Biochemist: The target is a Bacillota protein containing a bacterial bifunctional deaminase-reductase C-terminal domain, and we may have just one domain of it. The binder is a 73-residue minibinder.

Target: MIVRKVILYITMSLDGYITDQHGRIDWLHGDNPTDEKTESYHHLLKHVDSVIMSEKAFRMIGKKVNQYWIHQGLKIYVLSSLTQLSSDHVIVTSEDICSLVQKIKQESGKDIWICGGQQLITPLIQANMIDEYHISMIPTLIGKGTRLFEDFDQETRLSLIKTYVYNGIVDIEYKKKIY

Starting binder: PTEEEFEKVDDELEEAFEKMSMEQFEEFVKSLGGRQFPSEFVLFDIVADKSYSLEERYNVAKYMRDYASQFAH

Modelled complex:
């Protein structure tokens, strides 16, 4: 019996921001701005078979990346009421994300990638439904802007799985604590 | 900004991505460092999330439209 994991995979500044107060992301790089590392993304794609994303993100880039993700064996779950977005590999649902995740976990398969921001992740964090937090910390203090993590009603305790450092970036993998 | 100004920028943002060839889209993703691919999903969620002010959503949409347009001509 294989337990499917819910994985948050995302990047933030050292002080917890996803963008500055003007919507800029030109700080999303390590010490050498031209040094590219994609190993963690390709590793993620090997371990997941499902991605959950917003309607907006699907409209913007999901249609183009669909070709790549189908070749990797991914199903795309789009949170929307627009059923016409459906296809063989794209599942549209108006369910809340917690209910959707519970349904996916009833089926056998690989892990589930949560691909989105606060509106997708906040309800999952508050329900303690994110199993692993894969965070890339960019060596920048933004100071003001949009935080990745909002205020939560309860703390979530985590255990370290591993770290990886490249180009001044610290990749951290945490798992939720189970008692 | 007005709701109409936001809607115009949001439409232009979507059009910029629709106009991209797959080669142009690959250049766009690579310009984000490859490792930052999921980060652009978060920006699109900000644009759609009405819990942010209209000005915040507009600024993100405008930045992304301008950035994406560099690849979609």
């Amino acid at each position: 019996m294989i337990v499917r994991k819910v994985i948050l995979y995302i990047t933030m500044s050292l002080d917890g921001y996803i963008t500055d107060q003007h919507g800029r992301i030109d700080w999303l790089h390590g010490d050498n701005p031209t040094d590219e590392k994609t190993e963690s993304y390709h590793h993620l794609l090997k371990h997941v078979d499902s991605v959950i994303m917003s309607e907006k993100a699907f409209r913007m880039i999901g249609k183009k990346v669909n070709q790549y993700w189908i070749h990797q064996g991914l199903k795309i779950y789009v949170l929307s009421s627009l059923t016409q977005l459906s296809s063989d590999h794209v599942i549209v649902t108006s369910e809340d994300i917690c209910s959707l995740v519970q349904k996916i976990k009833q089926e056998s398969g690989k892990d589930i990638w949560i691909c989105g921001g606060q509106q997708l992740i906040t309800p999952l964090i508050q329900a303690n439904m994110i199993d692993e937090y894969h965070i890339s910390m960019i060596p920048t203090l933004i100071g003001k802007g949009t935080r990745l993590f909002e205020d939560f009603d309860q703390e979530t305790r985590l255990s370290l799985i591993k770290t990886y450092v490249y180009n001044g970036i610290v990749d951290i993998e945490y798992k939720k604590k189970i008692y | 900004p007005t709701e109409e100004e936001f809607e115009k920028v949001d439409d232009e943002l979507e059009e910029a991505f629709e106009k991209m060839s797959m080669e142009q889209f690959e250049e766009f993703v690579k310009s984000l460092g490859g490792r930052q691919f999921p980060s652009e999903f978060v920006l699109f969620d900000i644009v759609a999330d009405k819990s942010y002010s209209l000005e915040e959503r507009y600024n993100v949409a405008k930045y992304m439209r301008d950035y994406a347009s560099q690849f979609a001509h």

What is the site like?

Structural biologist: Binder helix 3 lies against target strand residues such as Y9, I10 and W113, with loops around I25 and G117 alongside. Binder helices 1 and 2 cover the target's helical stretch from K56 to Y68, and helix 4 meets its H22 to I25 loop. Every structure and change in binding here is computed, not measured. Each mutant is built on and compared with the baseline, the best design so far.

Biochemist: In the binder, S39 grazes target T11 and L28, and A48 rests against target K56. How would binding shift with S39Q+A48G?

Structural biologist: It would probably strengthen, so this becomes the baseline. Q39 settles against T11 and L28 and hydrogen-bonds to the T11 backbone, while G48 nearly loses K56. Glutamine's longer reach is a plausible reason, though the mutations come together.

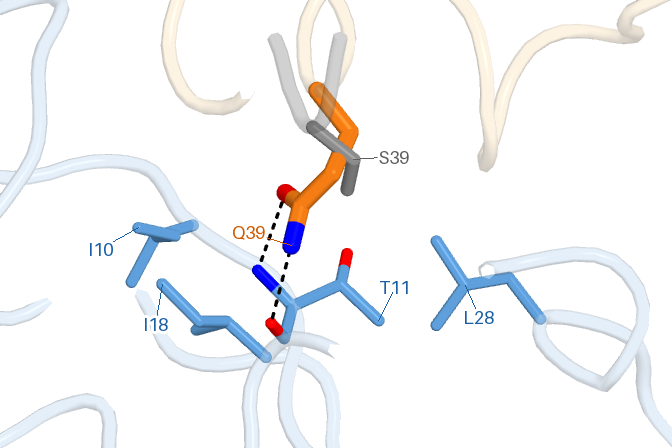
S39Q near target T11 and L28, with the old side chain gray, the new one orange and target residues blue. Here and below, any dashes link polar atoms that lie close in one sampled model; some don't hold up in repeat predictions, and the text doesn't count them.

Biochemist: Is Q39D worth pursuing, given that Q39 now engages target T11 and L28?

Structural biologist: No, it is predicted to bind far worse. D39 still hydrogen-bonds to T11, but loses the backbone bond and L28. Aspartate is probably too short, and its charge costly to shield from water.

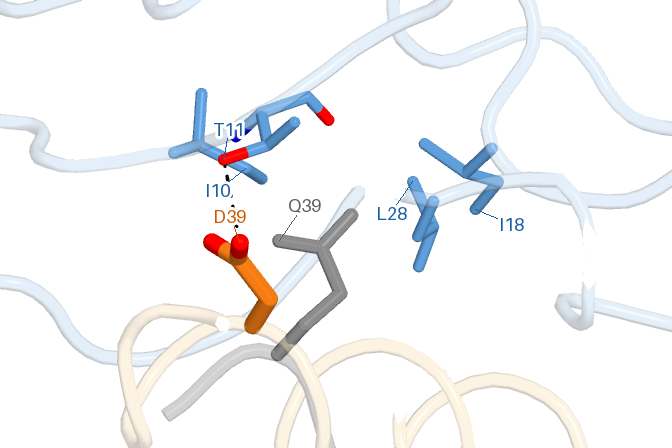
Q39D with target I10, T11, I18 and L28.

Biochemist: D10 forms a salt bridge with target K56. E14 pairs with target K56 and R59 and touches M60, while F44 covers target K56, A57, M60 and I61. Is D10S+E14D+F44R a stronger or weaker binder?

Structural biologist: A much weaker one, by prediction. The salt bridges vanish, and R44 keeps A57 and M60, bonding to the latter's backbone, but loses K56 and I61. Lost charge pairing and a charge on a greasy patch could both contribute.

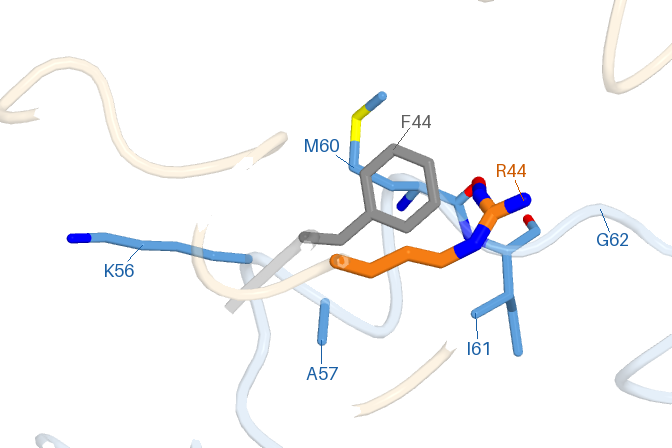
F44R with target K56, A57, M60 and I61.

Biochemist: F37 contacts target Y41 and V65, and L43 target I25. D45 hydrogen-bonds to target S54, Q119 and the G117 backbone. Does F37N+L43S+D45G reduce the hold?

Structural biologist: Yes, the predicted hold drops sharply. S43 still meets I25, but N37 only brushes Y41 and G45 has no side chain for those bonds. Hydrophobic cover and a polar anchor disappear together, so I can't apportion blame.

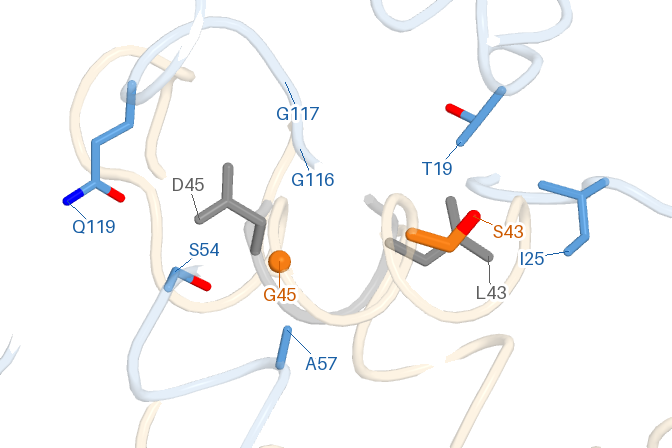
D45G and L43S with target I25, S54, G117 and Q119.

Biochemist: P38 sits against target Y9, Y41 and W113. What would P38I do to binding?

Structural biologist: It would likely strengthen it, and this is the new baseline. I38 meets the same aromatics, while elsewhere E14 loses its salt bridges, so contacts alone don't explain the gain. Removing proline's backbone constraint may let helix 3 seat better.

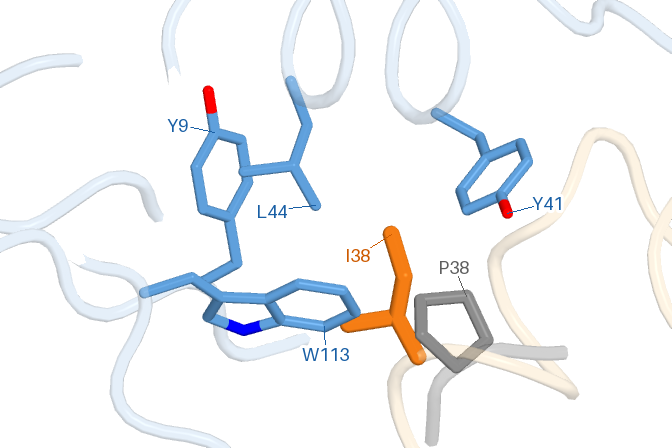
P38I with target Y9, Y41 and W113.

Biochemist: Q36 touches target I25, E40 has no lasting partner, and E56 skims target T146. Is Q36R+E40F+E56D worth taking further?

Structural biologist: Yes, it is expected to bind better and becomes the baseline. R36 lies along I25 and L28 and forms a salt bridge with target D26. F40 also covers I25, and D56 closes on T146. Fuller coverage of the I25 loop may help, but no mutation earns individual credit.

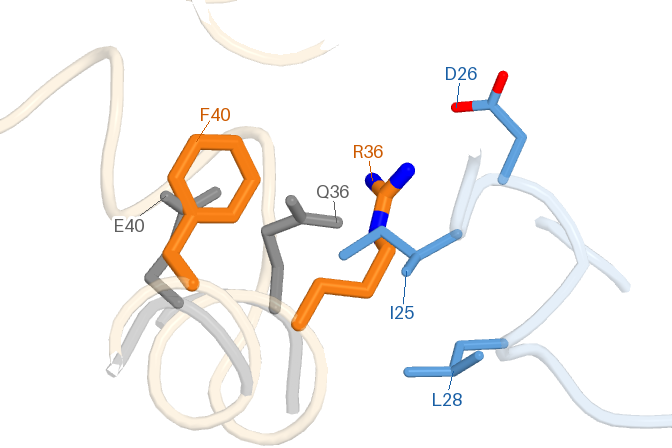
Q36R and E40F with target I25, D26 and L28.

Biochemist: V29 meets target Y68 and V42 target I10. F41 nestles among target M53, I61, V65, W69 and C115. Does V29I+F41K+V42I come out stronger or weaker?

Structural biologist: Far weaker in the model. I29 loses Y68, and I42 adds target G116. K41 hydrogen-bonds to target Y41 but retains only I61 and C115 of the pocket. I suspect the charge in that hydrophobic hollow, though it isn't isolated.

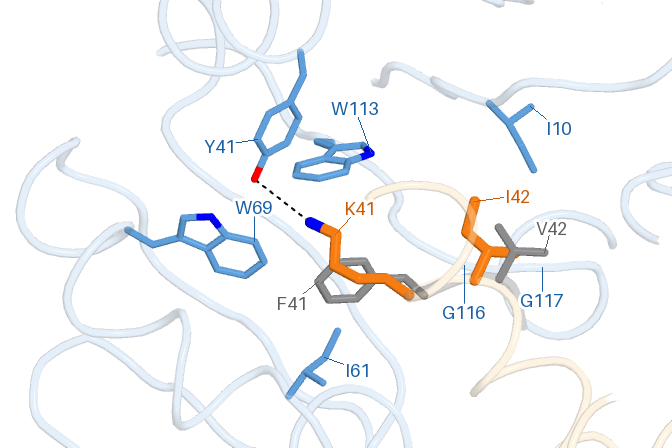
F41K and V42I with target I10, Y41, I61 and W69.

Biochemist: E14 now just leans on target M60. Does E14Q loosen the hold?

Structural biologist: No, the computed hold is about the same, so the baseline stays. Q14 leans on M60 too, suggesting this contact needs no charge.

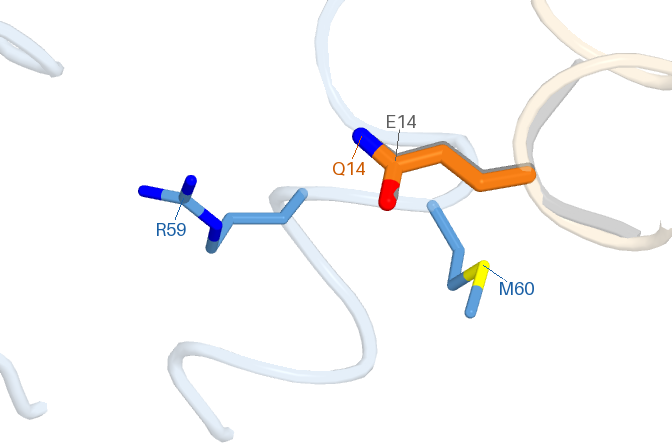
E14Q with target R59 and M60.

Biochemist: Besides E14 on target M60, E18 grazes target K64, and Y52 contacts target T146 and bonds to the R147 backbone. How would binding respond to E14Q+E18D+Y52Q?

Structural biologist: It would probably not shift, and we keep the baseline. Q14 adds a bond to the target R59 backbone, D18 still grazes K64, and Q52 trades its partners for slight contact with target Q118. Either the tyrosine contributes little or gains offset its loss.

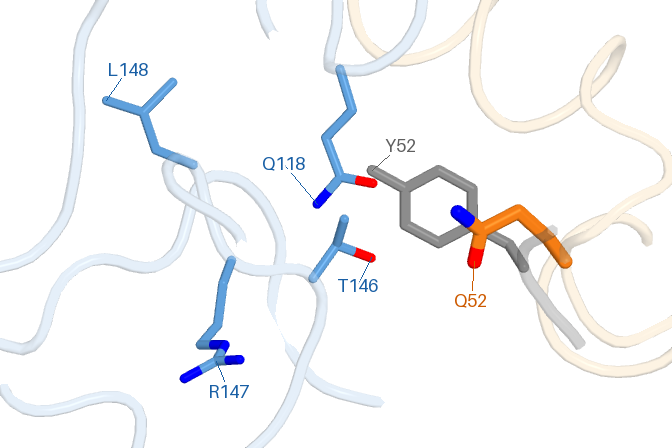
Y52Q with target Q118, T146 and R147.

Biochemist: F40 covers target I25. G48 is only just in reach of target K56 and Q119, and S51 of target Q118. Is F40Y+G48S+S51N worth pursuing?

Structural biologist: Not for binding, which is predicted to be essentially unchanged. Y40 keeps I25, S48 meets K56, and N51 has no stable partner. Either ring seems able to cover that isoleucine.

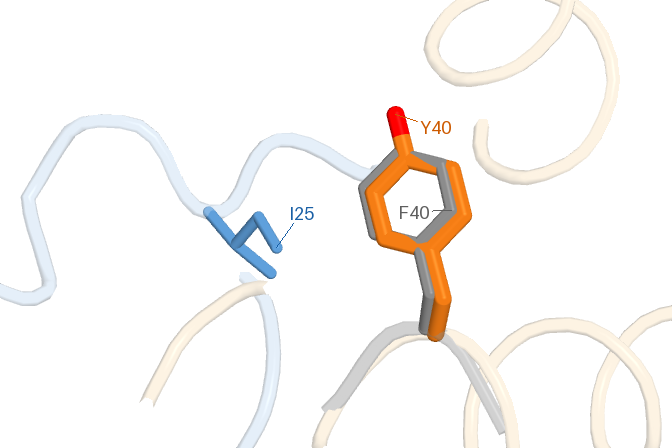
F40Y with target I25.

Biochemist: V29 rests on target Y68, and L43 on target I25. Which describes V29L+L43G, stronger or weaker?

Structural biologist: Weaker, according to the prediction. L29 keeps Y68, but G43 loses I25. Glycine removes hydrophobic surface and tends to destabilize helices, making it the likelier culprit of the pair.

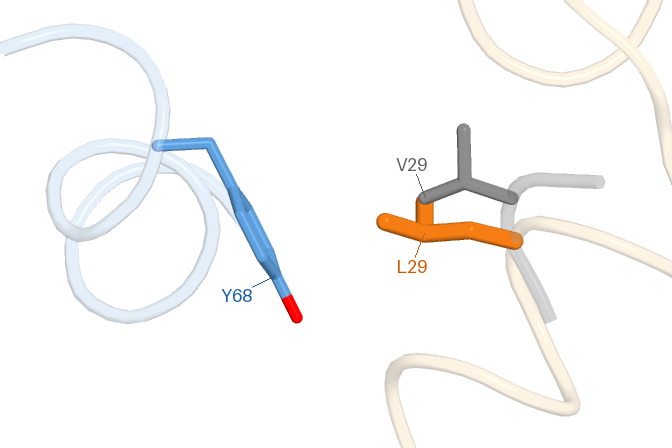
V29L with target Y68.

Biochemist: Y63 lies along target G23, R24, I25 and D26, hydrogen-bonding to D26. Does Y63F weaken the grip?

Structural biologist: No, the modelled grip is about equal, and the baseline stands. F63 keeps G23 through I25 but loses D26, as does binder R36. The hydroxyl appears dispensable.

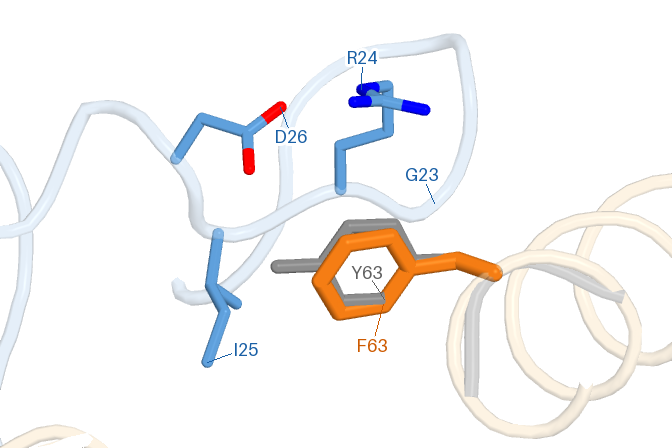
Y63F with target G23, R24, I25 and D26.

Biochemist: E26 touches target Y68, and Y63 that same loop. R35 forms salt bridges with target E36 and D171, bonds to S136 and contacts I169. Where would E26Q+R35F+Y63L take binding?

Structural biologist: It would likely weaken. Q26 gains a hydrogen bond to Y68, but F35 retains only I169, and L63 only G23 and R24. Phenylalanine can't pair with the acids, and leucine covers less of the loop. Either could account for it.

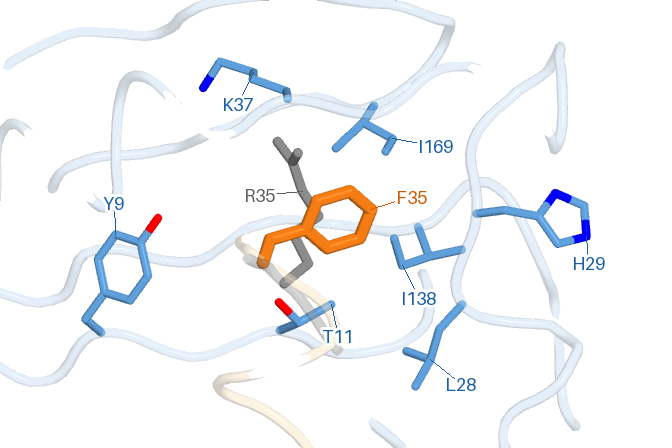
R35F with target Y9, T11, L28 and I169.

Biochemist: With E26 against target Y68 and I38 among target Y9, Y41 and W113, is E26R+I38T worth a closer look?

Structural biologist: Not for affinity, where the prediction hardly moves. Both new residues keep those partners. Position 26 seems indifferent to charge, and threonine, branched like isoleucine, apparently suits the aromatics well enough.

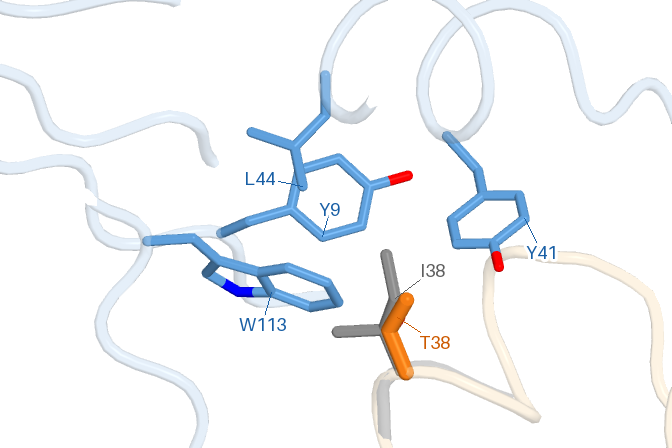
I38T with target Y9, Y41 and W113.

Biochemist: M22 spans target K64, Q67 and Y68, I38 faces the aromatics, and V60 touches target G23. Is M22L+I38L+V60S stronger or weaker than the baseline?

Structural biologist: Neither, it is expected to bind equivalently. L22 keeps only Q67, L38 holds the same aromatics, and S60 almost loses G23. The surrendered contacts are probably peripheral.

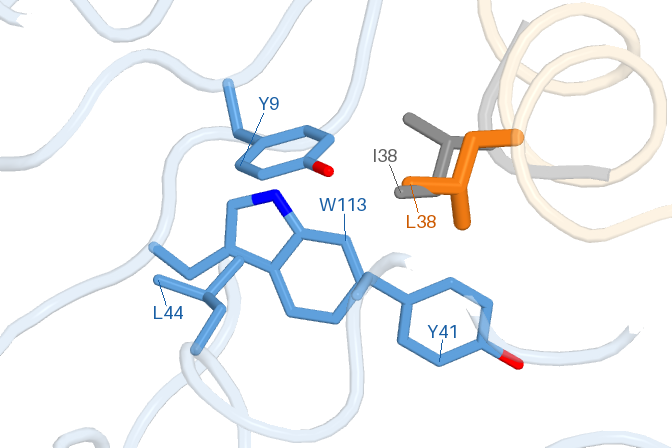
I38L with target Y9, Y41 and W113.

Biochemist: Starting again from those M22 and I38 contacts, with F44 on target A57, M60 and I61, does M22D+I38V+F44M reduce the hold?

Structural biologist: No, the predicted hold is much the same, so the baseline remains. D22 hydrogen-bonds to target Q67, while V38 and M44 preserve their partners. Position 44 seems to need hydrophobic bulk more than a ring. Tolerance at 38 fits the idea that removing proline is what counts.

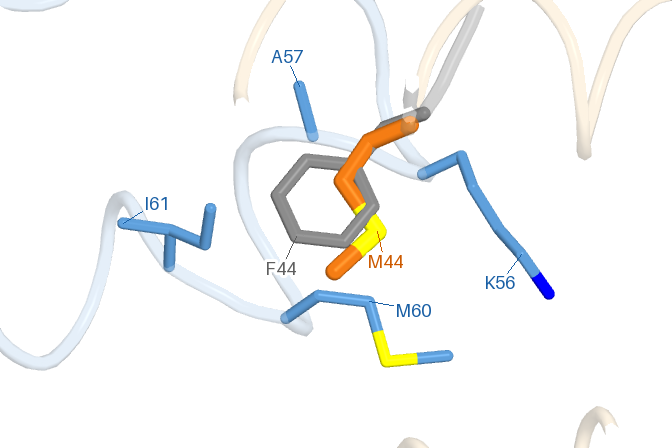
F44M with target A57, M60 and I61.

Biochemist: D10 pairs with target K56, and F25 sits against target I61, K64, V65 and Y68. How would binding change with D10E+F25Q?

Structural biologist: It would probably weaken. E10 preserves the salt bridge, but Q25 keeps only K64, and binder M22 loses its contacts too. That points toward the missing ring, which may seat helix 2, though the pair isn't separated.

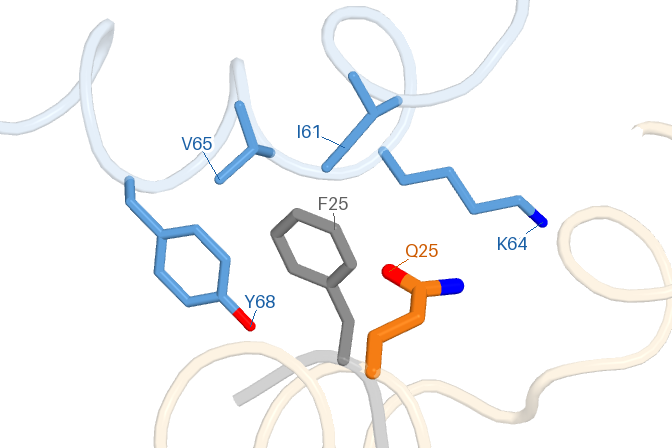
F25Q with target I61, K64, V65 and Y68.

Biochemist: V42 contacts target I10. Is V42A worth pursuing?

Structural biologist: Not for binding, as it is computed to be about level with the baseline. A42 only brushes target I10, I18, G116 and G117, so valine's extra bulk apparently adds little.

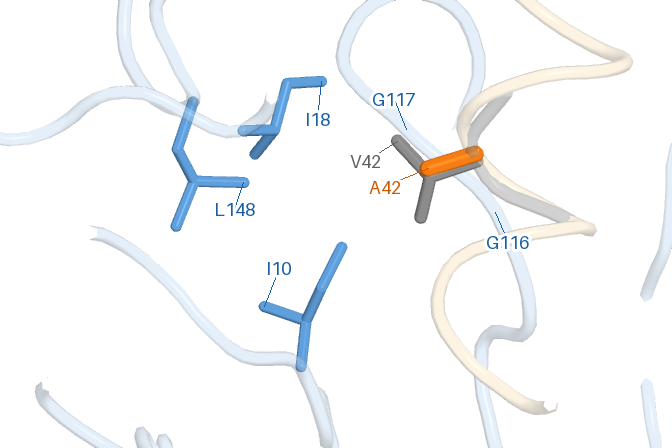
V42A with target I10, I18, G116 and G117.

Biochemist: Which design comes out best overall?

Structural biologist: The one carrying Q36R+P38I+S39Q+E40F+A48G+E56D. It is predicted to bind far better than the start, with a confidently modelled interface.

Final binder: PTEEEFEKVDDELEEAFEKMSMEQFEEFVKSLGGRRFIQFFVLFDIVGDKSYSLEDRYNVAKYMRDYASQFAH

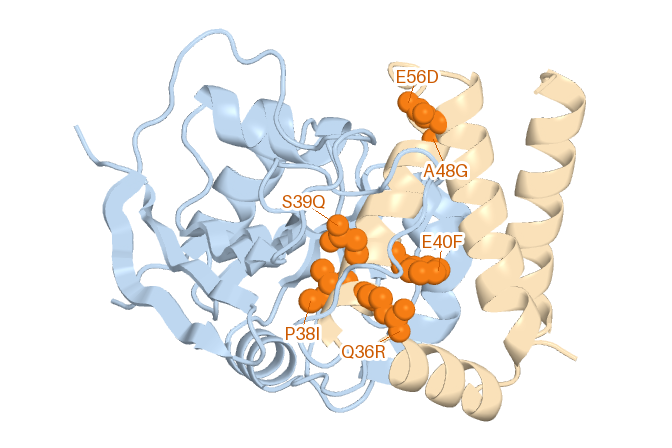
The final complex, with the target pale blue, the binder pale orange and side chains that differ from the start as orange spheres.

Biochemist: So what does this target want from a binder?

Structural biologist: The predictions favor an interface carried by helix 3. The clearest evidence supports glutamine over aspartate at binder position 39, reaching the target T11 backbone and L28, and isoleucine over proline at 38, facing target Y9, Y41 and W113. Leucine, valine and threonine also appear acceptable there.

Combined mutants suggest keeping large hydrophobic residues at binder positions 25, 37, 41 and 44, against the target surface around M60, I61, V65 and W69. Target I25 seems best covered by leucine at 43 and aromatics at 40 and 63. The favored polar anchors are binder R35 with target E36 and D171, and binder D45 with target S54 and G117. Binder R36 pairs with target D26, but that bridge can lapse with little predicted cost.

Binder positions 14, 22, 26, 42 and 52 look more forgiving. The predictions argue against aspartate at 39 and, less cleanly, against positive charges at 41 or 44, small or polar replacements at 25 or 37, and glycine at 43 or 45.